Substitutions in a nanobody directed at a bacterial HicB-like antitoxin

The target is a bacterial protein containing the HicB-like antitoxin domain of a toxin-antitoxin system.

Target sequence: MSTFAIIVERAEDGGYGAWSPDLPGCVALGDTPEETLQEMRQAIQGHLDVMRERGEPLPSPRTVIATTVDAA

Starting nanobody (both chains are numbered sequentially): EVQLVESGGRLVRTGGSLRLSCAASGFTFSDYAMGWFRQAPGKEREVVAAIAKSSTRTWHADFVKGRFTISRDNAKNTVYLQMNSLKPEDTAVYYCAALNGTKYLDVYNPYAYWGQGTQVTVSS

Modelled complex:
């Protein structure tokens, strides 16, 4: 089982973008963090499905955890 | 009939600037999200920047933030990448992509259209 990290970030112009450190060819855009996360999940799954269809080696994600801490 | 044609790639020195253009035809440009991807030799193609079908939502990869800016002109059916403070690490073929009906850009998306690429070379 492979787990891919997703980073959702605010864009300069008020929207959101999502990307993965383990899958650099994939990005999603959205109006809310939740929508953007869901679009990115679909994007990652579709990317992996195509790799399987083409017989390409699947990536081995290296990200184990990504989290936030409060900074005051 | 669908065409994406990139232009503007060339050799520049470290610290230089360059503007890439991608002219689109054969589809309703304003309905598509657009992106710039790049691929260095021996590396995977990676997303550089993306812009929603409205010109008000953009995203830039961390390795280009503050240096590259994606924009679009829907009246001219063109997406741009302004590249400033170029580094040798930015050397790659840059590809324009258009994505019908979805909110994500991915190198393997079967609904995406791709340009032929334009070479950017940054010398020290």
């Amino acid at each position: 089982m492979s787990t891919f990290a997703i980073i959702v970030e605010r864009a300069e112009d008020g929207g959101y973008g999502a990307w993965s450190p383990d899958l650099p060819g994939c990005v999603a855009l959205g109006d809310t963090p939740e929508e953007t996360l869901q679009e990115m999940r679909q994007a990652i799954q579709g990317h992996l499905d195509v790799m399987r269809e083409r017989g390409e080696p699947l990536p081995s994600p290296r990200t184990v955890i990504a989290t936030t801490v409060d900074a005051a | 009939e669908v065409q994406l044609v990139e232009s503007g790639g060339r050799l520049v020195r470290t610290g230089g600037s360059l503007r890439l253009s991608c002219a689109a035809s054969g589809f309703t440009f304003s309905d598509y999200a657009m992106g710039w991807f790049r691929q260095a030799p021996g590396k995977e193609r990676e997303v550089v920047a993306a812009i929603a079908k409205s010109s008000t939502r953009t995203w830039h990869a961390d390795f280009v933030k503050g240096r590259f800016t994606i924009s679009r002109d829907n009246a001219k059916n063109t997406v741009y990448l302004q590249m400033n403070s170029l580094k040798p690490e930015d050397t790659a073929v840059y590809y324009c992509a258009a994505l019908n009906g979805t909110k994500y850009l991915d190198v393997y998306n079967p609904y995406a259209y791709w340009g032929q690429g334009t070479q950017v070379t940054v010398s020290s």

All structures and outcomes described here are computed predictions, and none has been measured.

The first candidate introduces Ala50Lys/Arg57Gly/Leu105Thr into the starting nanobody, which serves as the template until a better design replaces it. Binder Ala50 touches target Leu29, Arg57 meets target Gly15 and forms a salt bridge with Asp31, and Leu105 packs and pairs its backbone with target Val27. The predicted interaction is weakened, and no reliable pose emerges. Crowding or loss of the salt bridge could contribute, but the effects cannot be separated.

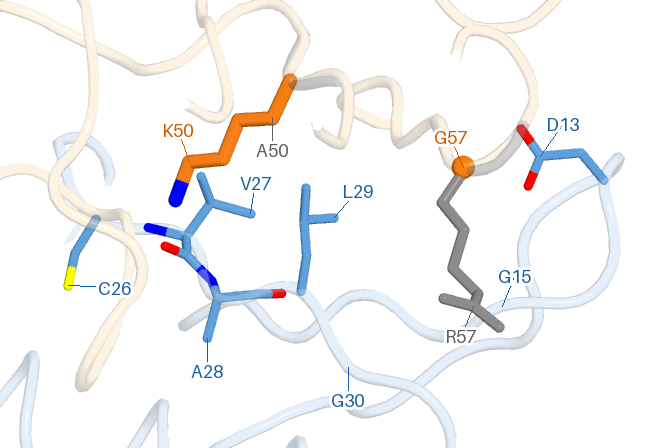
Arg57Gly and Ala50Lys are overlaid on the template pose near target Asp13, Gly15, Val27 and Leu29, with old side chains gray, new ones orange and target residues blue. Only one of the repeated predictions is pictured each time, with dashes for its possible hydrogen bonds; only those that persist from model to model count as bonds in the text.

Asp106Lys replaces a CDR3 aspartate that lies against target Cys26 and hydrogen-bonds to His47. With lysine in place, the nanobody is expected to bind worse. The complex cannot be modelled with confidence, although a long, positive side chain plausibly suits this site less than a short hydrogen-bond acceptor.

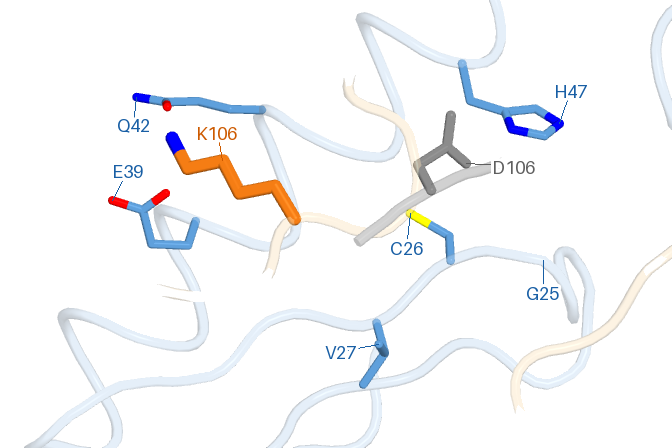
Asp106Lys is overlaid on the template pose near target Cys26 and His47.

Ala50Ser adds a hydroxyl to the CDR2 residue touching target Leu29. Predicted engagement with the target fades. No dependable pose is available, but burying a polar group beside a hydrophobic side chain may be costly.

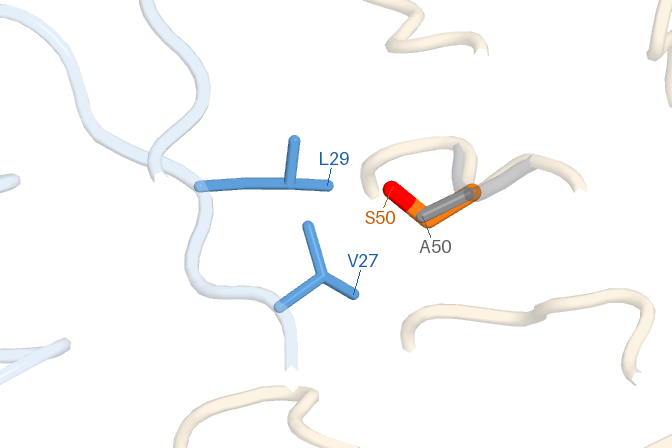
Ala50Ser is overlaid on the template pose beside target Val27 and Leu29.

Tyr108Leu alters a CDR3 residue that rests on target His47, Val50 and Met51 and hydrogen-bonds to Glu56. In predicted binding it is an improvement, and it becomes the template. Leucine keeps the contacts with His47, Val50 and Met51, while the hydrogen bond and the packing of binder Leu105 on target Val27 disappear. A compact aliphatic group may fit this largely nonpolar helix face better.

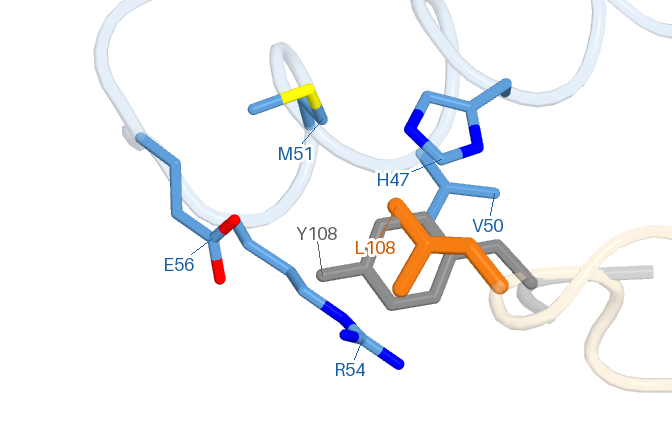
Tyr108Leu is shown with target His47, Val50, Met51 and Glu56.

Asn109Asp places a charge at a CDR3 position with no stable target contact. The modelled interaction is essentially preserved, and the template is retained. Aspartate also finds no partner, which probably explains the tolerance. Elsewhere, binder Leu105 regains its packing on target Val27, and binder Ala50 leaves target Leu29.

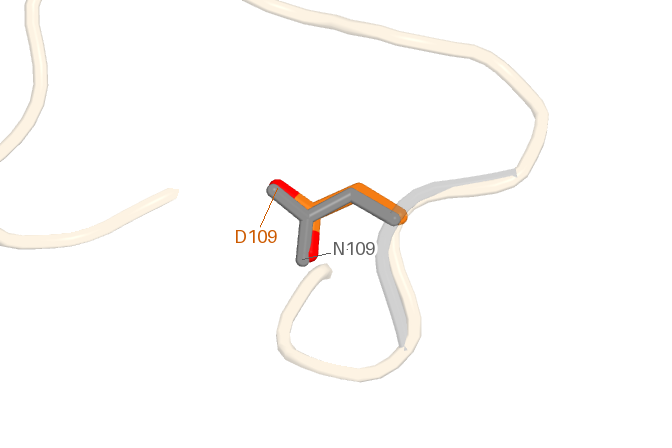
Asn109Asp is shown with no target residue close enough to draw.

In Ala33Ile/Thr102Val/Val107Ala, only the last of the replaced residues has a steady contact, packing and pairing its backbone with target Gly25. This candidate is predicted to bind far better and becomes the template. Ile33 in CDR1 reaches target Leu29 as binder Ala50 loses that contact, Val102 grazes target Glu39, and Ala107 keeps its hold on target Gly25. Binder Arg57 gains a hydrogen bond to the target Asp13 backbone, and binder Lys103 and Tyr104 add contacts with target Glu39. Better coverage of Leu29 is a plausible cause, although no substitution is tested alone.

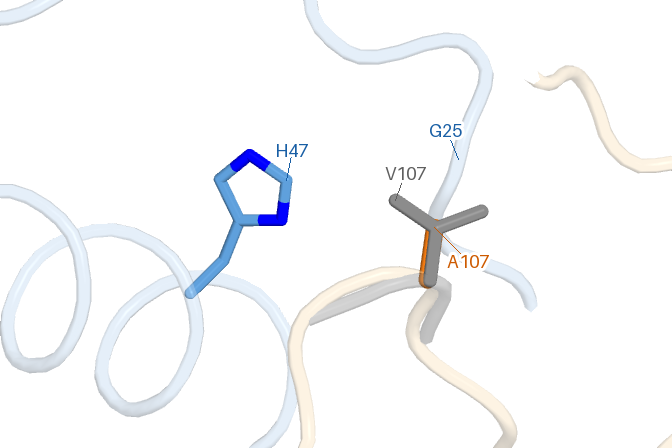
Val107Ala is shown with target Gly25 and His47.

Ile33Ala/Ala52Ser/Ala107Val reverses the substitutions facing target Leu29 and Gly25 and alters a CDR2 alanine that only brushes Leu29. Computed engagement falls sharply. Ala33 has no steady contact and the recent gains at target Glu39 vanish, while Ser52 and Val107 touch what their predecessors did. The pattern suggests a role for Ile33 without isolating it.

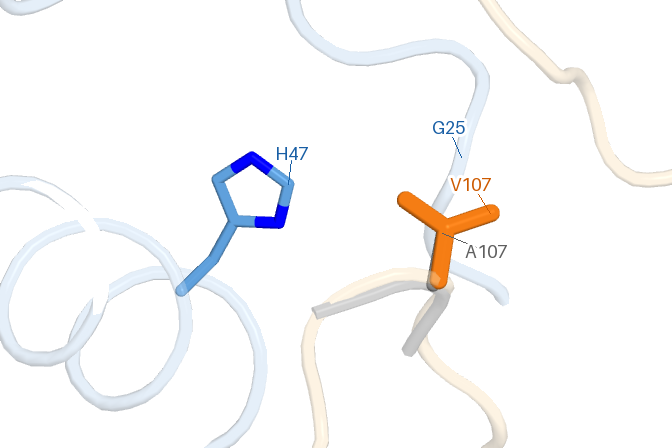
Ala107Val is shown with target Gly25 and His47.

Ala50Ile enlarges a residue that, in the current template, sits against target Val27. For predicted binding, this is a large step backward. Isoleucine spans target Val27, Ala28 and Leu29, but packing is lost between binder Glu46 and target Pro24 and between binder Leu105 and target Val27. The extra bulk probably shifts the nanobody on the target strand, so more local contact need not mean a better fit.

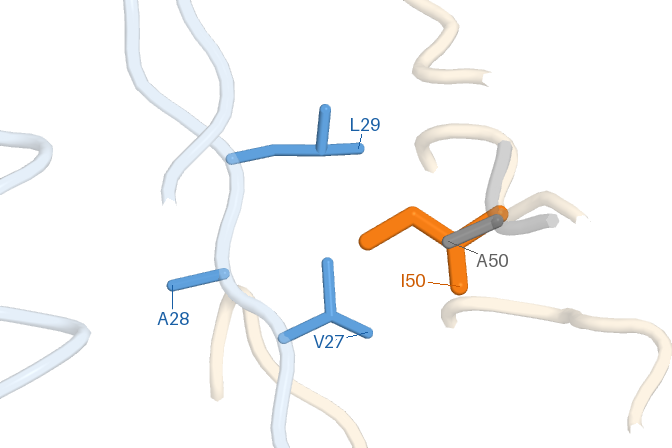
Ala50Ile is shown with target Val27, Ala28 and Leu29.

Asp106Ser shortens and neutralizes the residue contacting target Cys26 and His47. The predicted interaction is preserved, and the template keeps aspartate. Serine gives up the packing but still hydrogen-bonds to His47, which suggests that a negative charge is dispensable here.

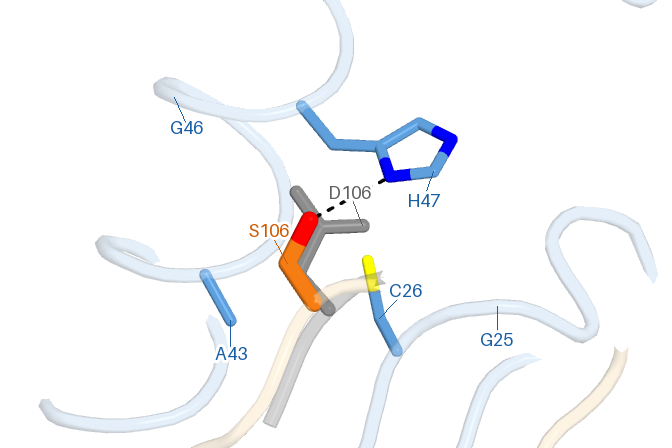
Asp106Ser is shown with target Cys26, Ala43 and His47.

Thr58Val/Leu105Ile/Asp106Ser combines that serine with changes at Thr58, whose backbone bonds to target Asp13, and Leu105, which lies along target Val27. With these in place, the nanobody is expected to bind worse. The hydrogen bonds at the substituted positions survive, but Ile105 does not pack against Val27, and binder Arg57 loses its bond to the Asp13 backbone. Since serine alone is neutral, the other substitutions are the likelier cause.

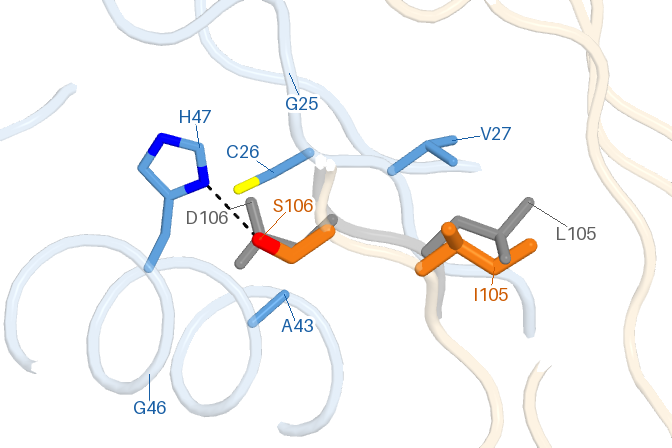
Asp106Ser and Leu105Ile are shown with target Cys26, Val27 and His47.

Asn100Gly removes a CDR3 side chain that has no lasting contact with the target. Modelled engagement remains steady, and the substitution is not carried forward. Glycine makes no regular contact either, so this side chain seems to matter little.

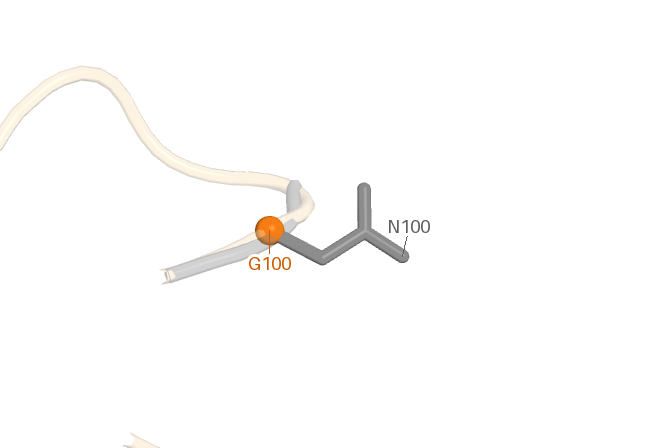
Asn100Gly is shown with no target residue in drawing range.

Tyr104Phe/Leu105Lys/Asp106Ile alters consecutive CDR3 residues. Tyr104 nestles among target Ala28, Glu39, Gln42 and Ala43, Leu105 follows target Val27, and Asp106 meets target Cys26 and His47. Predicted binding drops far below that of the template, and the pose is uncertain. A charge beside nonpolar Val27 and the loss of a polar partner for His47 are both possible reasons.

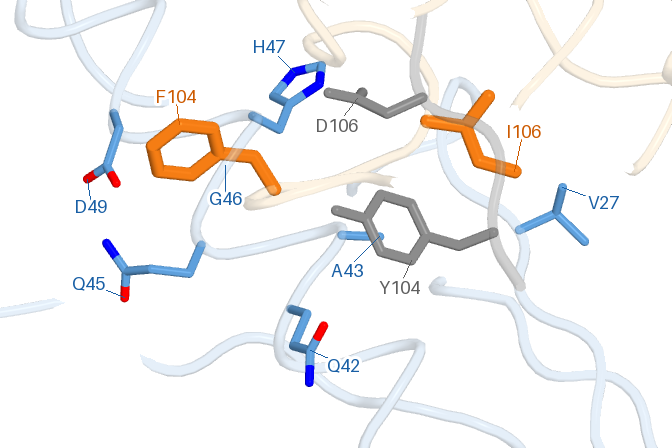
Tyr104Phe and Asp106Ile are overlaid on the template pose near target Gln42, Ala43 and His47.

Tyr111Glu exchanges a CDR3 aromatic residue, which has no steady target contact, for an acidic one. The predicted interaction is strengthened, and this candidate becomes the template. Glu111 also lacks a stable partner, although binder Asp106 gains a hydrogen bond to the backbone of target His47. Direct contacts do not explain the gain, which may reflect loop shape or overall charge.

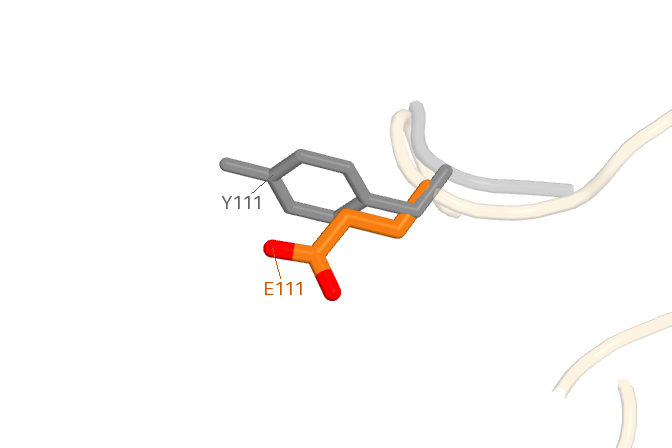
Tyr111Glu is shown with no target residue near enough to draw.

Ala50Gln/Val102Arg/Asp106Leu replaces residues that respectively touch target Val27, skim Glu39, and engage Cys26 and His47. The resulting nanobody is predicted to bind far worse and cannot be placed reliably on the target. Bulk at position 50 and lost hydrogen bonding at 106 would fit earlier results, but the arginine could also contribute.

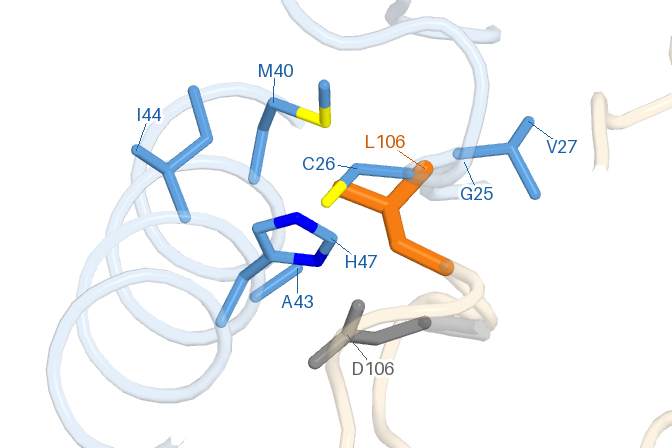
Asp106Leu is overlaid on the template pose near target Cys26, Ala43 and His47.

Ala50Phe/Arg57Asn/Lys103Trp changes the alanine beside target Val27 and two basic residues. Arg57 forms salt bridges with target Asp13 and Asp31, while Lys103 forms one with target Glu35 and also contacts Leu29 and Glu39. Expected engagement fades greatly, with no trustworthy pose. Removing charge pairs while adding large rings probably harms both electrostatic and steric fit.

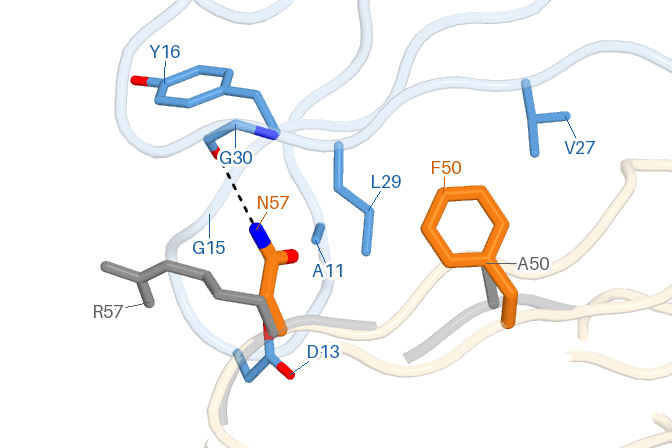
Arg57Asn and Ala50Phe are shown with target Asp13, Gly15, Val27 and Leu29.

Asp106Lys is tested again, now on a template whose aspartate bonds to both the side chain and the backbone of target His47. In predicted binding it is a major setback. Lysine lies against target Cys26, Ala43, Gly46 and His47 but makes neither hydrogen bond, and binder Lys103 loses its backbone bond to target Glu39. The added packing apparently cannot offset the poor fit of a long, positive side chain.

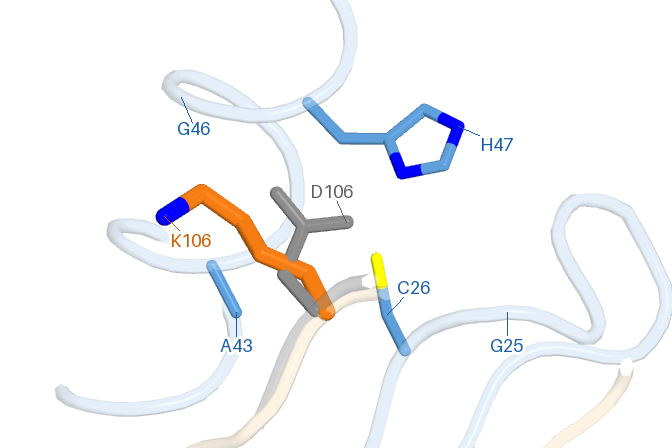
Asp106Lys is shown with target Cys26, Ala43, Gly46 and His47.

Asp106Asn/Ala107Val/Leu108Tyr alters the stretch that covers target Gly25, Cys26, His47, Val50 and Met51. The computed interaction is about the same, and the template stands. Asn106 bonds to the backbone of target Ala43 in place of His47, Val107 adds contact with target His47, and Tyr108 restores the bond to target Glu56. Since leucine earlier outperformed tyrosine, gains and losses may cancel, or that preference may depend on its neighbors.

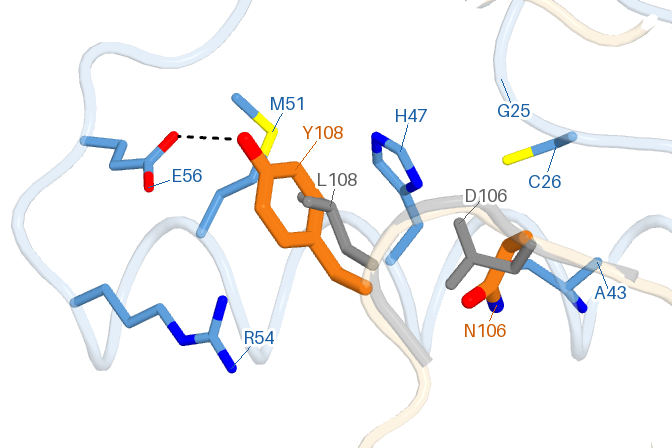
Asp106Asn and Leu108Tyr are shown with target Ala43, His47, Met51 and Glu56.

Asp106Ser is revisited on the Glu111 template, again replacing the partner of target Cys26 and His47. With serine in place, the nanobody is expected to bind about equally well, and aspartate stays. Only a hydrogen bond to His47 remains, supporting the inference that a small polar residue suffices.

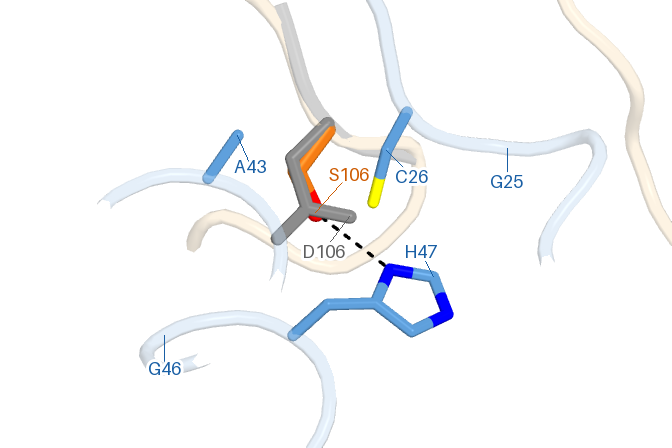
Asp106Ser is shown with target Gly25, Cys26 and His47.

The best design overall carries Ala33Ile/Thr102Val/Val107Ala/Tyr108Leu/Tyr111Glu. It is predicted to bind far better than the starting nanobody, and its interface is modelled with confidence.

Final sequence: EVQLVESGGRLVRTGGSLRLSCAASGFTFSDYIMGWFRQAPGKEREVVAAIAKSSTRTWHADFVKGRFTISRDNAKNTVYLQMNSLKPEDTAVYYCAALNGVKYLDALNPEAYWGQGTQVTVSS

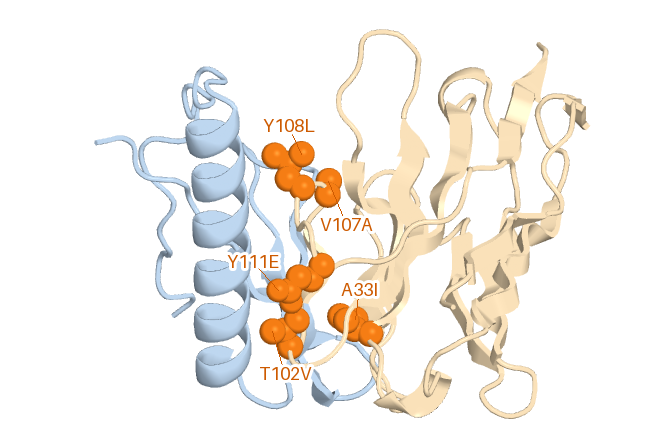
The final complex is shown with the target pale blue, the binder pale orange and the side chains that differ from the start as orange spheres.

The predictions favor a binder that pairs its backbone with the target segment from Pro24 to Leu29, using binder Val47, Lys103, Leu105 and Ala107. Hydrophobic and aromatic side chains surround this pairing: Ile33 on target Leu29, Trp59 on target Trp19 and Val27, Tyr104 between the target strand and helix, and Leu108 on target Val50 and Met51. Basic binder residues Arg57, Lys65 and Lys103 meet the target's acidic Glu9, Asp13, Asp31 and Glu35. Ile33, Val102 and Ala107 are supported only as a group, whereas Leu108 and Glu111 each help as single substitutions, the latter apparently indirectly.

Binder position 50 favors small, nonpolar alanine over every replacement tried. Position 106 favors a short hydrogen-bonding side chain, either aspartate or serine and possibly asparagine. The predictions argue against bulk or polarity at 50 and lysine at 106. On the weaker evidence of combined substitutions, they also discourage hydrophobic residues at 106, replacing Leu105, and removing the charges at 57 and 103.